Mutating a minibinder against a bacterial cupin domain

Target, a bacterial cupin domain-containing protein: MKIKTLYLKNLKKYKKFLKRDVDAIRYSSGIVVLKKGESVGEHKTEGVEEIVVVLEGEATVVIEGKKYKRLKAPSVAYIPPNVVHNVVNNSSKILKYIYITTKV

Starting binder, 73 residues: QYKYSEAQLEMAAELLAEYAKERGKYVELSSLNPAAEKRLMSIVGAEIGTGDDAEKVKKEFFEAVDEYLASNQ

Predicted starting complex, target first:
Amino acid sequence: MKIKTLYLKNLKKYKKFLKRDVDAIRYSSGIVVLKKGESVGEHKTEGVEEIVVVLEGEATVVIEGKKYKRLKAPSVAYIPPNVVHNVVNNSSKILKYIYITTKV
Amino acid sequence: QYKYSEAQLEMAAELLAEYAKERGKYVELSSLNPAAEKRLMSIVGAEIGTGDDAEKVKKEFFEAVDEYLASNQ
């Protein structure tokens, strides 16, 4: 495993940063960019736990299809294992955030 | 509902192209029924949202396409 860096200032679309078992032992990580009204799609923290770091804009984290948390930049959230959720951009600004997941 | 992200659309298109290359069957995103489309976009969303294992995501995506084609004969 080697030291790996990525400058985020001018990043304009999704980019995988760390592939588990390739770039890092336990981590997977990427940078997500969502335009107004876009989402990543509903999914589950299956076998992982997750940190979300909001760098720009505002994320709406929709939990179990009915609860939500709004995260304005700069902010951080923890999502425990086995939670069905979605990340949505309900604001007029570009949303940029980092996900970091680790095996549990 | 929410718009699919550019990343979801690009990844789904790439996986459908790989499906065609490996299985010999062409499937367009625009031709999917809403349930199949939603399922396939959710599978790629897991990779984009949590960095799920890319090989697992490809396997799940291909299985979902197989099931879609089988049920829409």

The site centres on the target loop from Gly37 to Glu42 and extends to Tyr14, Lys16 and strand residues including Val88 and Thr101. The binder meets it with its N-terminal loop, two helices and the loop after helix 2. All structures and binding effects here are computed, not measured. Each candidate is compared with the parent sequence, the best design so far.

A54P changes a helix 3 alanine with no steady target contact. With this mutation, affinity will probably increase. Pro54 only grazes target Lys16 and Lys19, but binder Ile48 gains contact with Val32 and Asp52 bonds to Arg20, while Gly51 loses its hydrogen bond to Tyr99. Proline may stiffen the approach to helix 3. A54P enters the parent sequence.

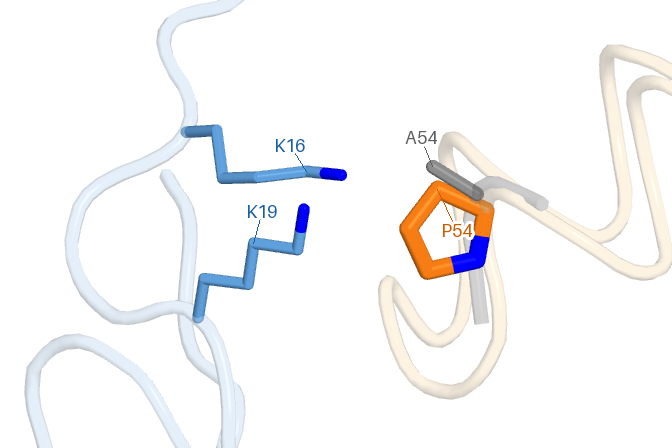
A54P near Lys16 and Lys19, with the old side chain gray, the new one orange and target residues blue. Throughout, dashed lines are the polar contacts of just the one model drawn; the text counts only contacts that most of the models share.

E10Y replaces a helix 1 glutamate that forms a salt bridge with target Lys13. As a result, much predicted affinity is lost. No reliable pose emerges, perhaps because of the ring's bulk or the missing charge.

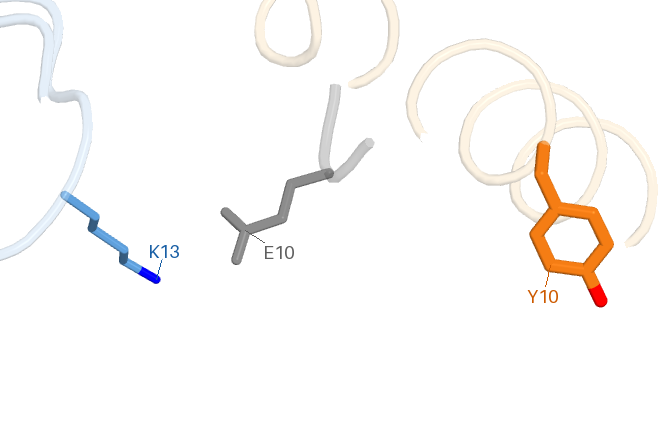
E10Y overlaid on the parent's pose, beside target Lys13.

G49K alters a helix 2 glycine lying lightly against target Val40, His43, Glu50 and Tyr99. Modelled association deteriorates sharply. The binder has no convincing placement, suggesting that lysine lacks room here.

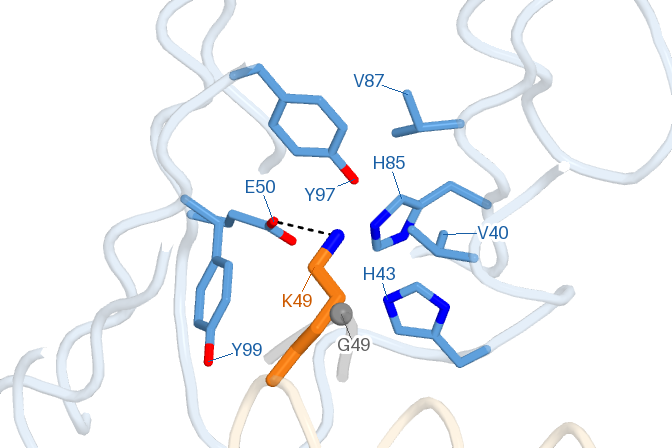
G49K among target residues including Val40, His43, Glu50 and Tyr99.

Y2W swaps the N-terminal loop tyrosine that rests on target Ser39 and Val88. Affinity will probably fall steeply. The complex cannot be modelled with confidence; tryptophan's larger ring may not fit.

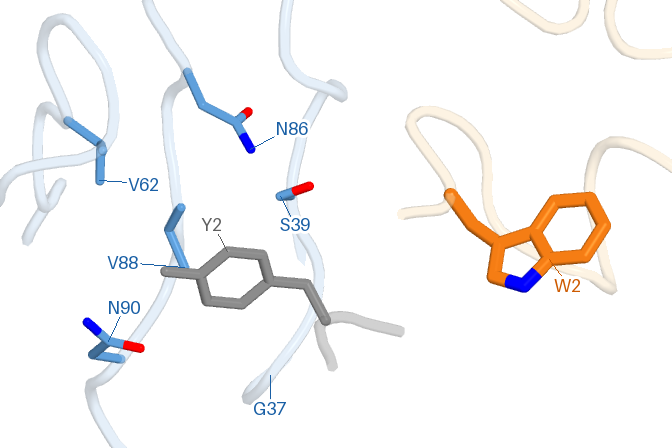
Y2W overlaid on the parent's pose, near target Ser39 and Val88.

G51A adds a methyl to the loop glycine whose backbone hydrogen-bonds to target Ser28. A large loss of affinity is predicted. Ala51 gives up that bond and merely brushes Lys16 and Tyr99. Binder Ile48 and Asp52 also lose contacts, though Ser42 and Thr50 gain some. The loop may need a backbone shape that only glycine adopts easily.

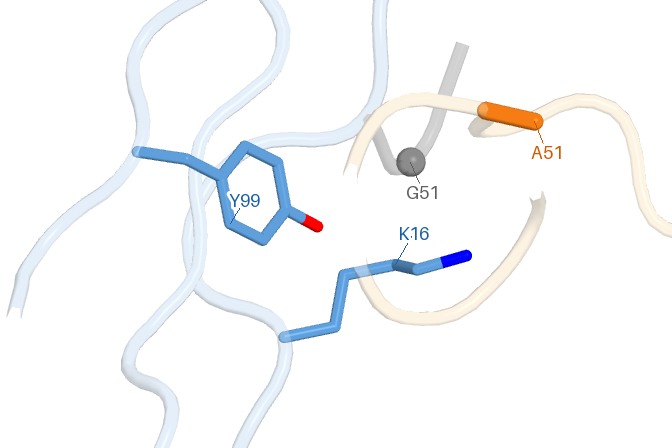
G51A with target Lys16 and Tyr99.

E47L replaces the helix 2 glutamate salt-bridged to target Lys16. Computed association becomes much weaker. Leu47 hardly reaches Tyr14 and Tyr99, and other contacts shift, with binder Glu10 losing Lys13. Leucine likely offers too little packing to repay the lost charge pair.

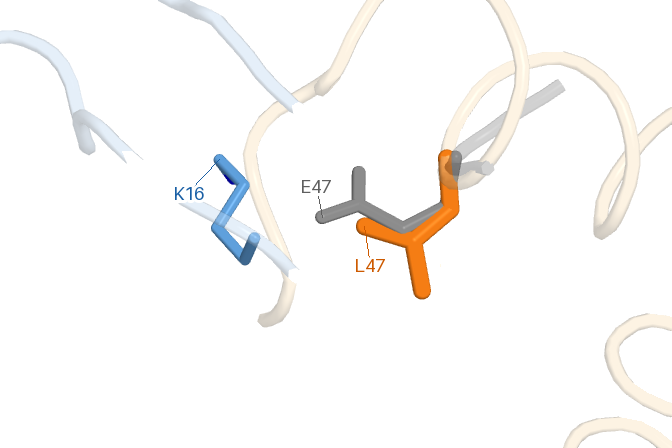
E47L beside target Lys16.

Y2R returns to the tyrosine on target Ser39 and Val88. Affinity will probably decrease greatly. Arg2 keeps Ser39 but loses Val88, while binder Ile48 leaves Val40 and Asp52 leaves Arg20. Taken with tryptophan, this suggests a need for a ring of tyrosine's size.

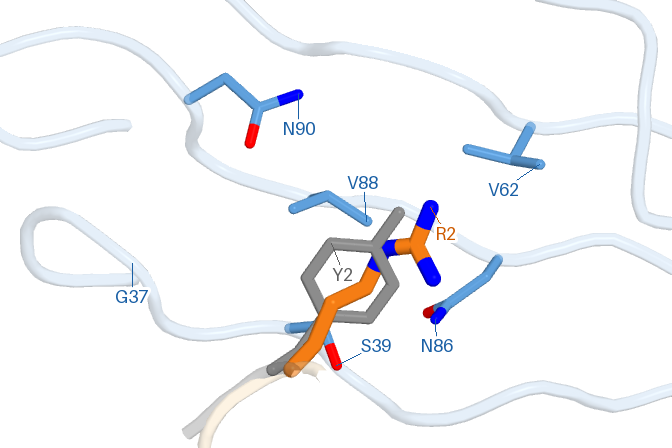
Y2R near target Ser39 and Val88.

Q8T shortens a helix 1 glutamine that, in the current parent, only skims target Ser39, Val40 and Gly41. As a result, predicted affinity is gained. Thr8 hydrogen-bonds to the Val40 backbone. Binder Tyr4 settles on Gly41, Ser5 pairs with the Ser39 backbone and Lys38 forms a salt bridge with Glu42, although contacts with Lys13, Val32 and Arg20 go. The short polar side chain probably lets the target loop sit closer. Q8T is carried forward.

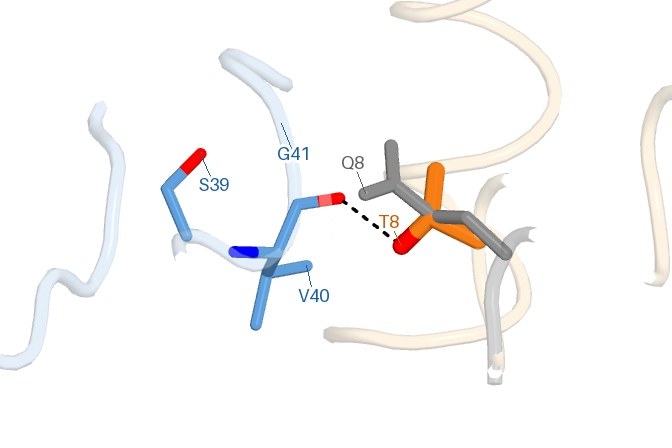
Q8T beside target Ser39, Val40 and Gly41.

S42Y enlarges the helix 2 serine that hydrogen-bonds to the backbone of target Glu42. Modelled association worsens markedly. No dependable pose is found, plausibly because tyrosine cannot place its hydroxyl within serine's short reach.

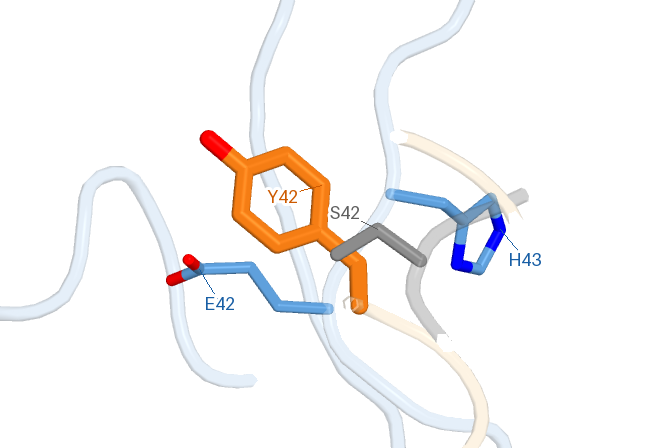
S42Y with target Glu42 and His43.

E6H changes a helix 1 glutamate in faint contact with target Lys35 and Glu38. Affinity will probably stay put. His6 just brushes Glu38, so this position appears peripheral. The parent keeps Glu6.

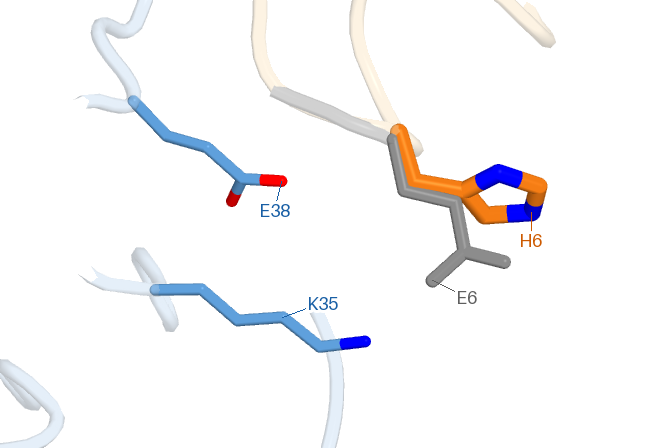
E6H near target Lys35 and Glu38.

Y4K replaces the loop tyrosine lying on target Gly41. Much of the computed affinity is lost. Lys4 still covers Gly41, but binder Lys3 loses its backbone bond to Gly37. A flat ring may steady this segment better than a flexible chain does.

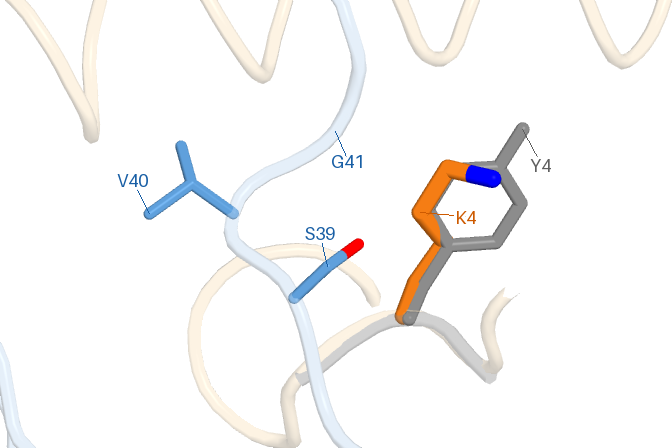
Y4K beside target Ser39, Val40 and Gly41.

K3W alters the loop lysine that pairs its backbone with target Gly37 and Ser39 and leans on Gly37 and Glu38. Predicted association holds. Trp3 loses only the Glu38 contact, suggesting that the backbone does the work. Lys3 stays.

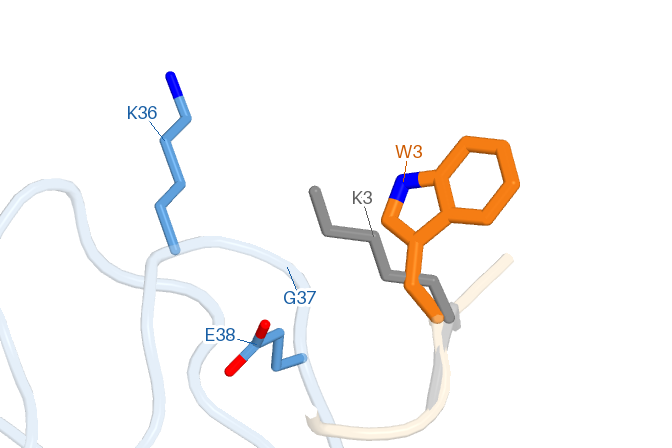
K3W with target Lys36, Gly37 and Glu38.

D52R reverses the charge of a loop aspartate whose backbone now hydrogen-bonds to target Lys16. Affinity will probably rise. Arg52 loses that bond and barely meets Glu46, while binder Glu47 gains packing against Lys16. Attraction to Glu46 may help, but these contacts do not clearly explain the result. D52R joins the parent sequence.

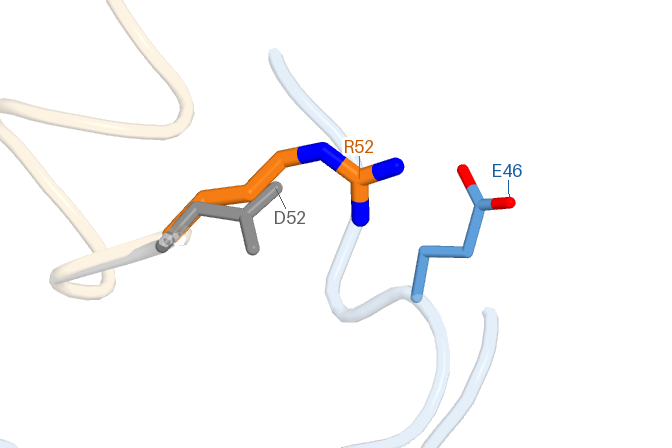
D52R near target Glu46.

G45Y puts a ring on a helix 2 glycine that grazes target Val40, Gly41 and His43. A great deal of predicted affinity is lost. The binder finds no trustworthy pose, probably because the helix runs too close to the target to admit tyrosine.

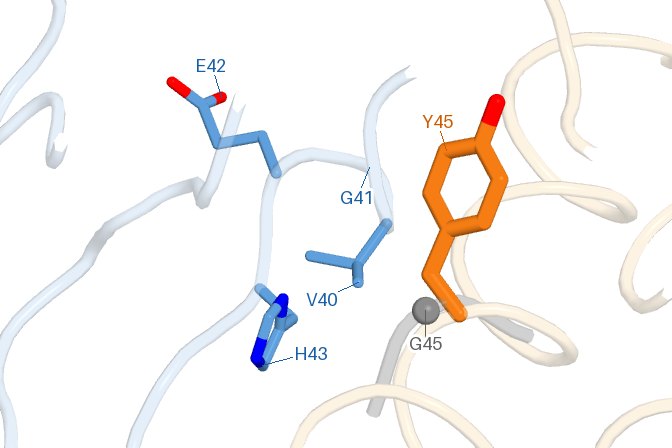
G45Y with target Val40, Gly41, Glu42 and His43.

K3Y revisits the lysine that contacts target Gly37, Glu38 and Ser39. Modelled association is about the same. Like tryptophan, Tyr3 drops Glu38 but keeps the backbone bonds, which again seem to be what matters. The parent is unchanged.

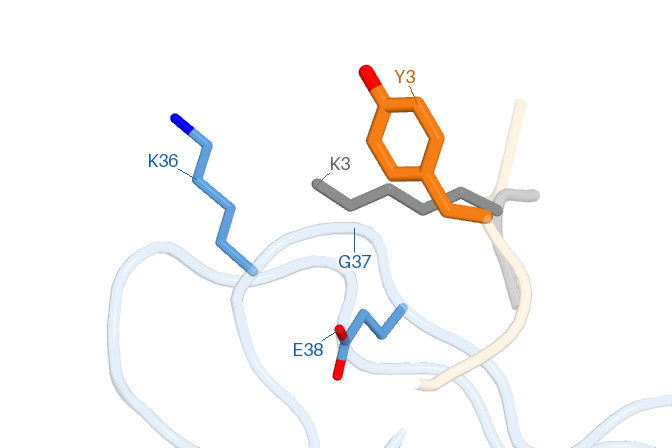
K3Y with target Lys36, Gly37 and Glu38.

S5G strips the side chain from a loop serine that touches target Glu38 and pairs with the Ser39 backbone. Affinity will probably change little. Gly5 retains the backbone pairing, so the lost Glu38 contact seems dispensable. Ser5 is kept.

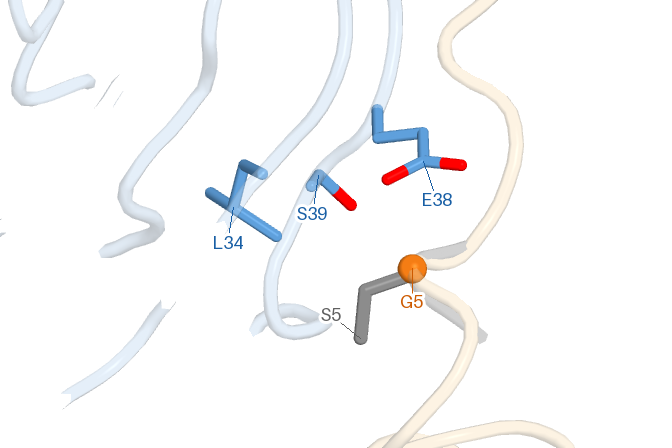
S5G near target Leu34, Glu38 and Ser39.

T8L replaces the threonine that rests against target Val40 and hydrogen-bonds to its backbone. As a result, predicted affinity is lost. Leu8 only skims Ser39, Val40 and Gly41, and binder Tyr4 comes off Gly41. Leucine cannot make the hydrogen bond and, like glutamine, may be too long.

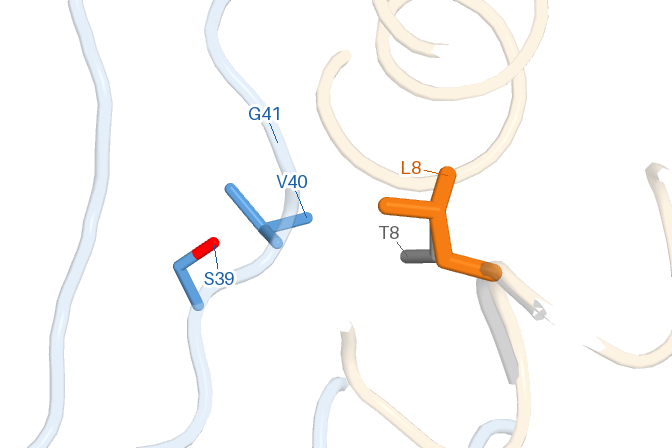
T8L beside target Ser39, Val40 and Gly41.

The best design overall is Q8T/D52R/A54P, which has a confidently modelled interface and is predicted to bind far better than the starting binder.

Final sequence: QYKYSEATLEMAAELLAEYAKERGKYVELSSLNPAAEKRLMSIVGAEIGTGRDPEKVKKEFFEAVDEYLASNQ

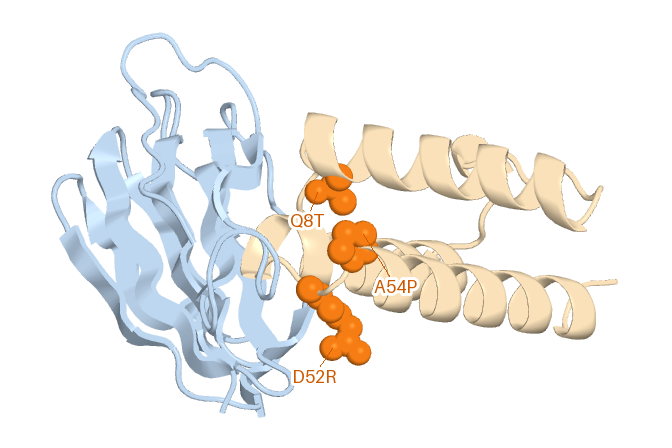
The final complex, with the target pale blue, the binder pale orange and the mutated side chains as orange spheres.

The predictions favor a binder that closely follows the target's Gly37 to Glu42 loop. Binder positions 3 and 5 pair with it through their backbones and tolerate the side chains tried, as does peripheral position 6. Tyrosine is preferred at position 2, against target Ser39 and Val88, and at position 4, over Gly41. Short hydroxyl side chains, Thr8 and Ser42, suit the backbone of target Val40 and Glu42. Binder Glu47 supplies a negative charge for Lys16, and Arg52 and Pro54 are favored at the edge of the site. Binder Ala7, Lys38, Ile48 and Thr50 also contact the target but are untested.

The models argue against the side chains tried in place of binder Gly45, Gly49 and Gly51, against tyrosine at 10 or 42, and against trading the polar contacts at 8 and 47 for leucine.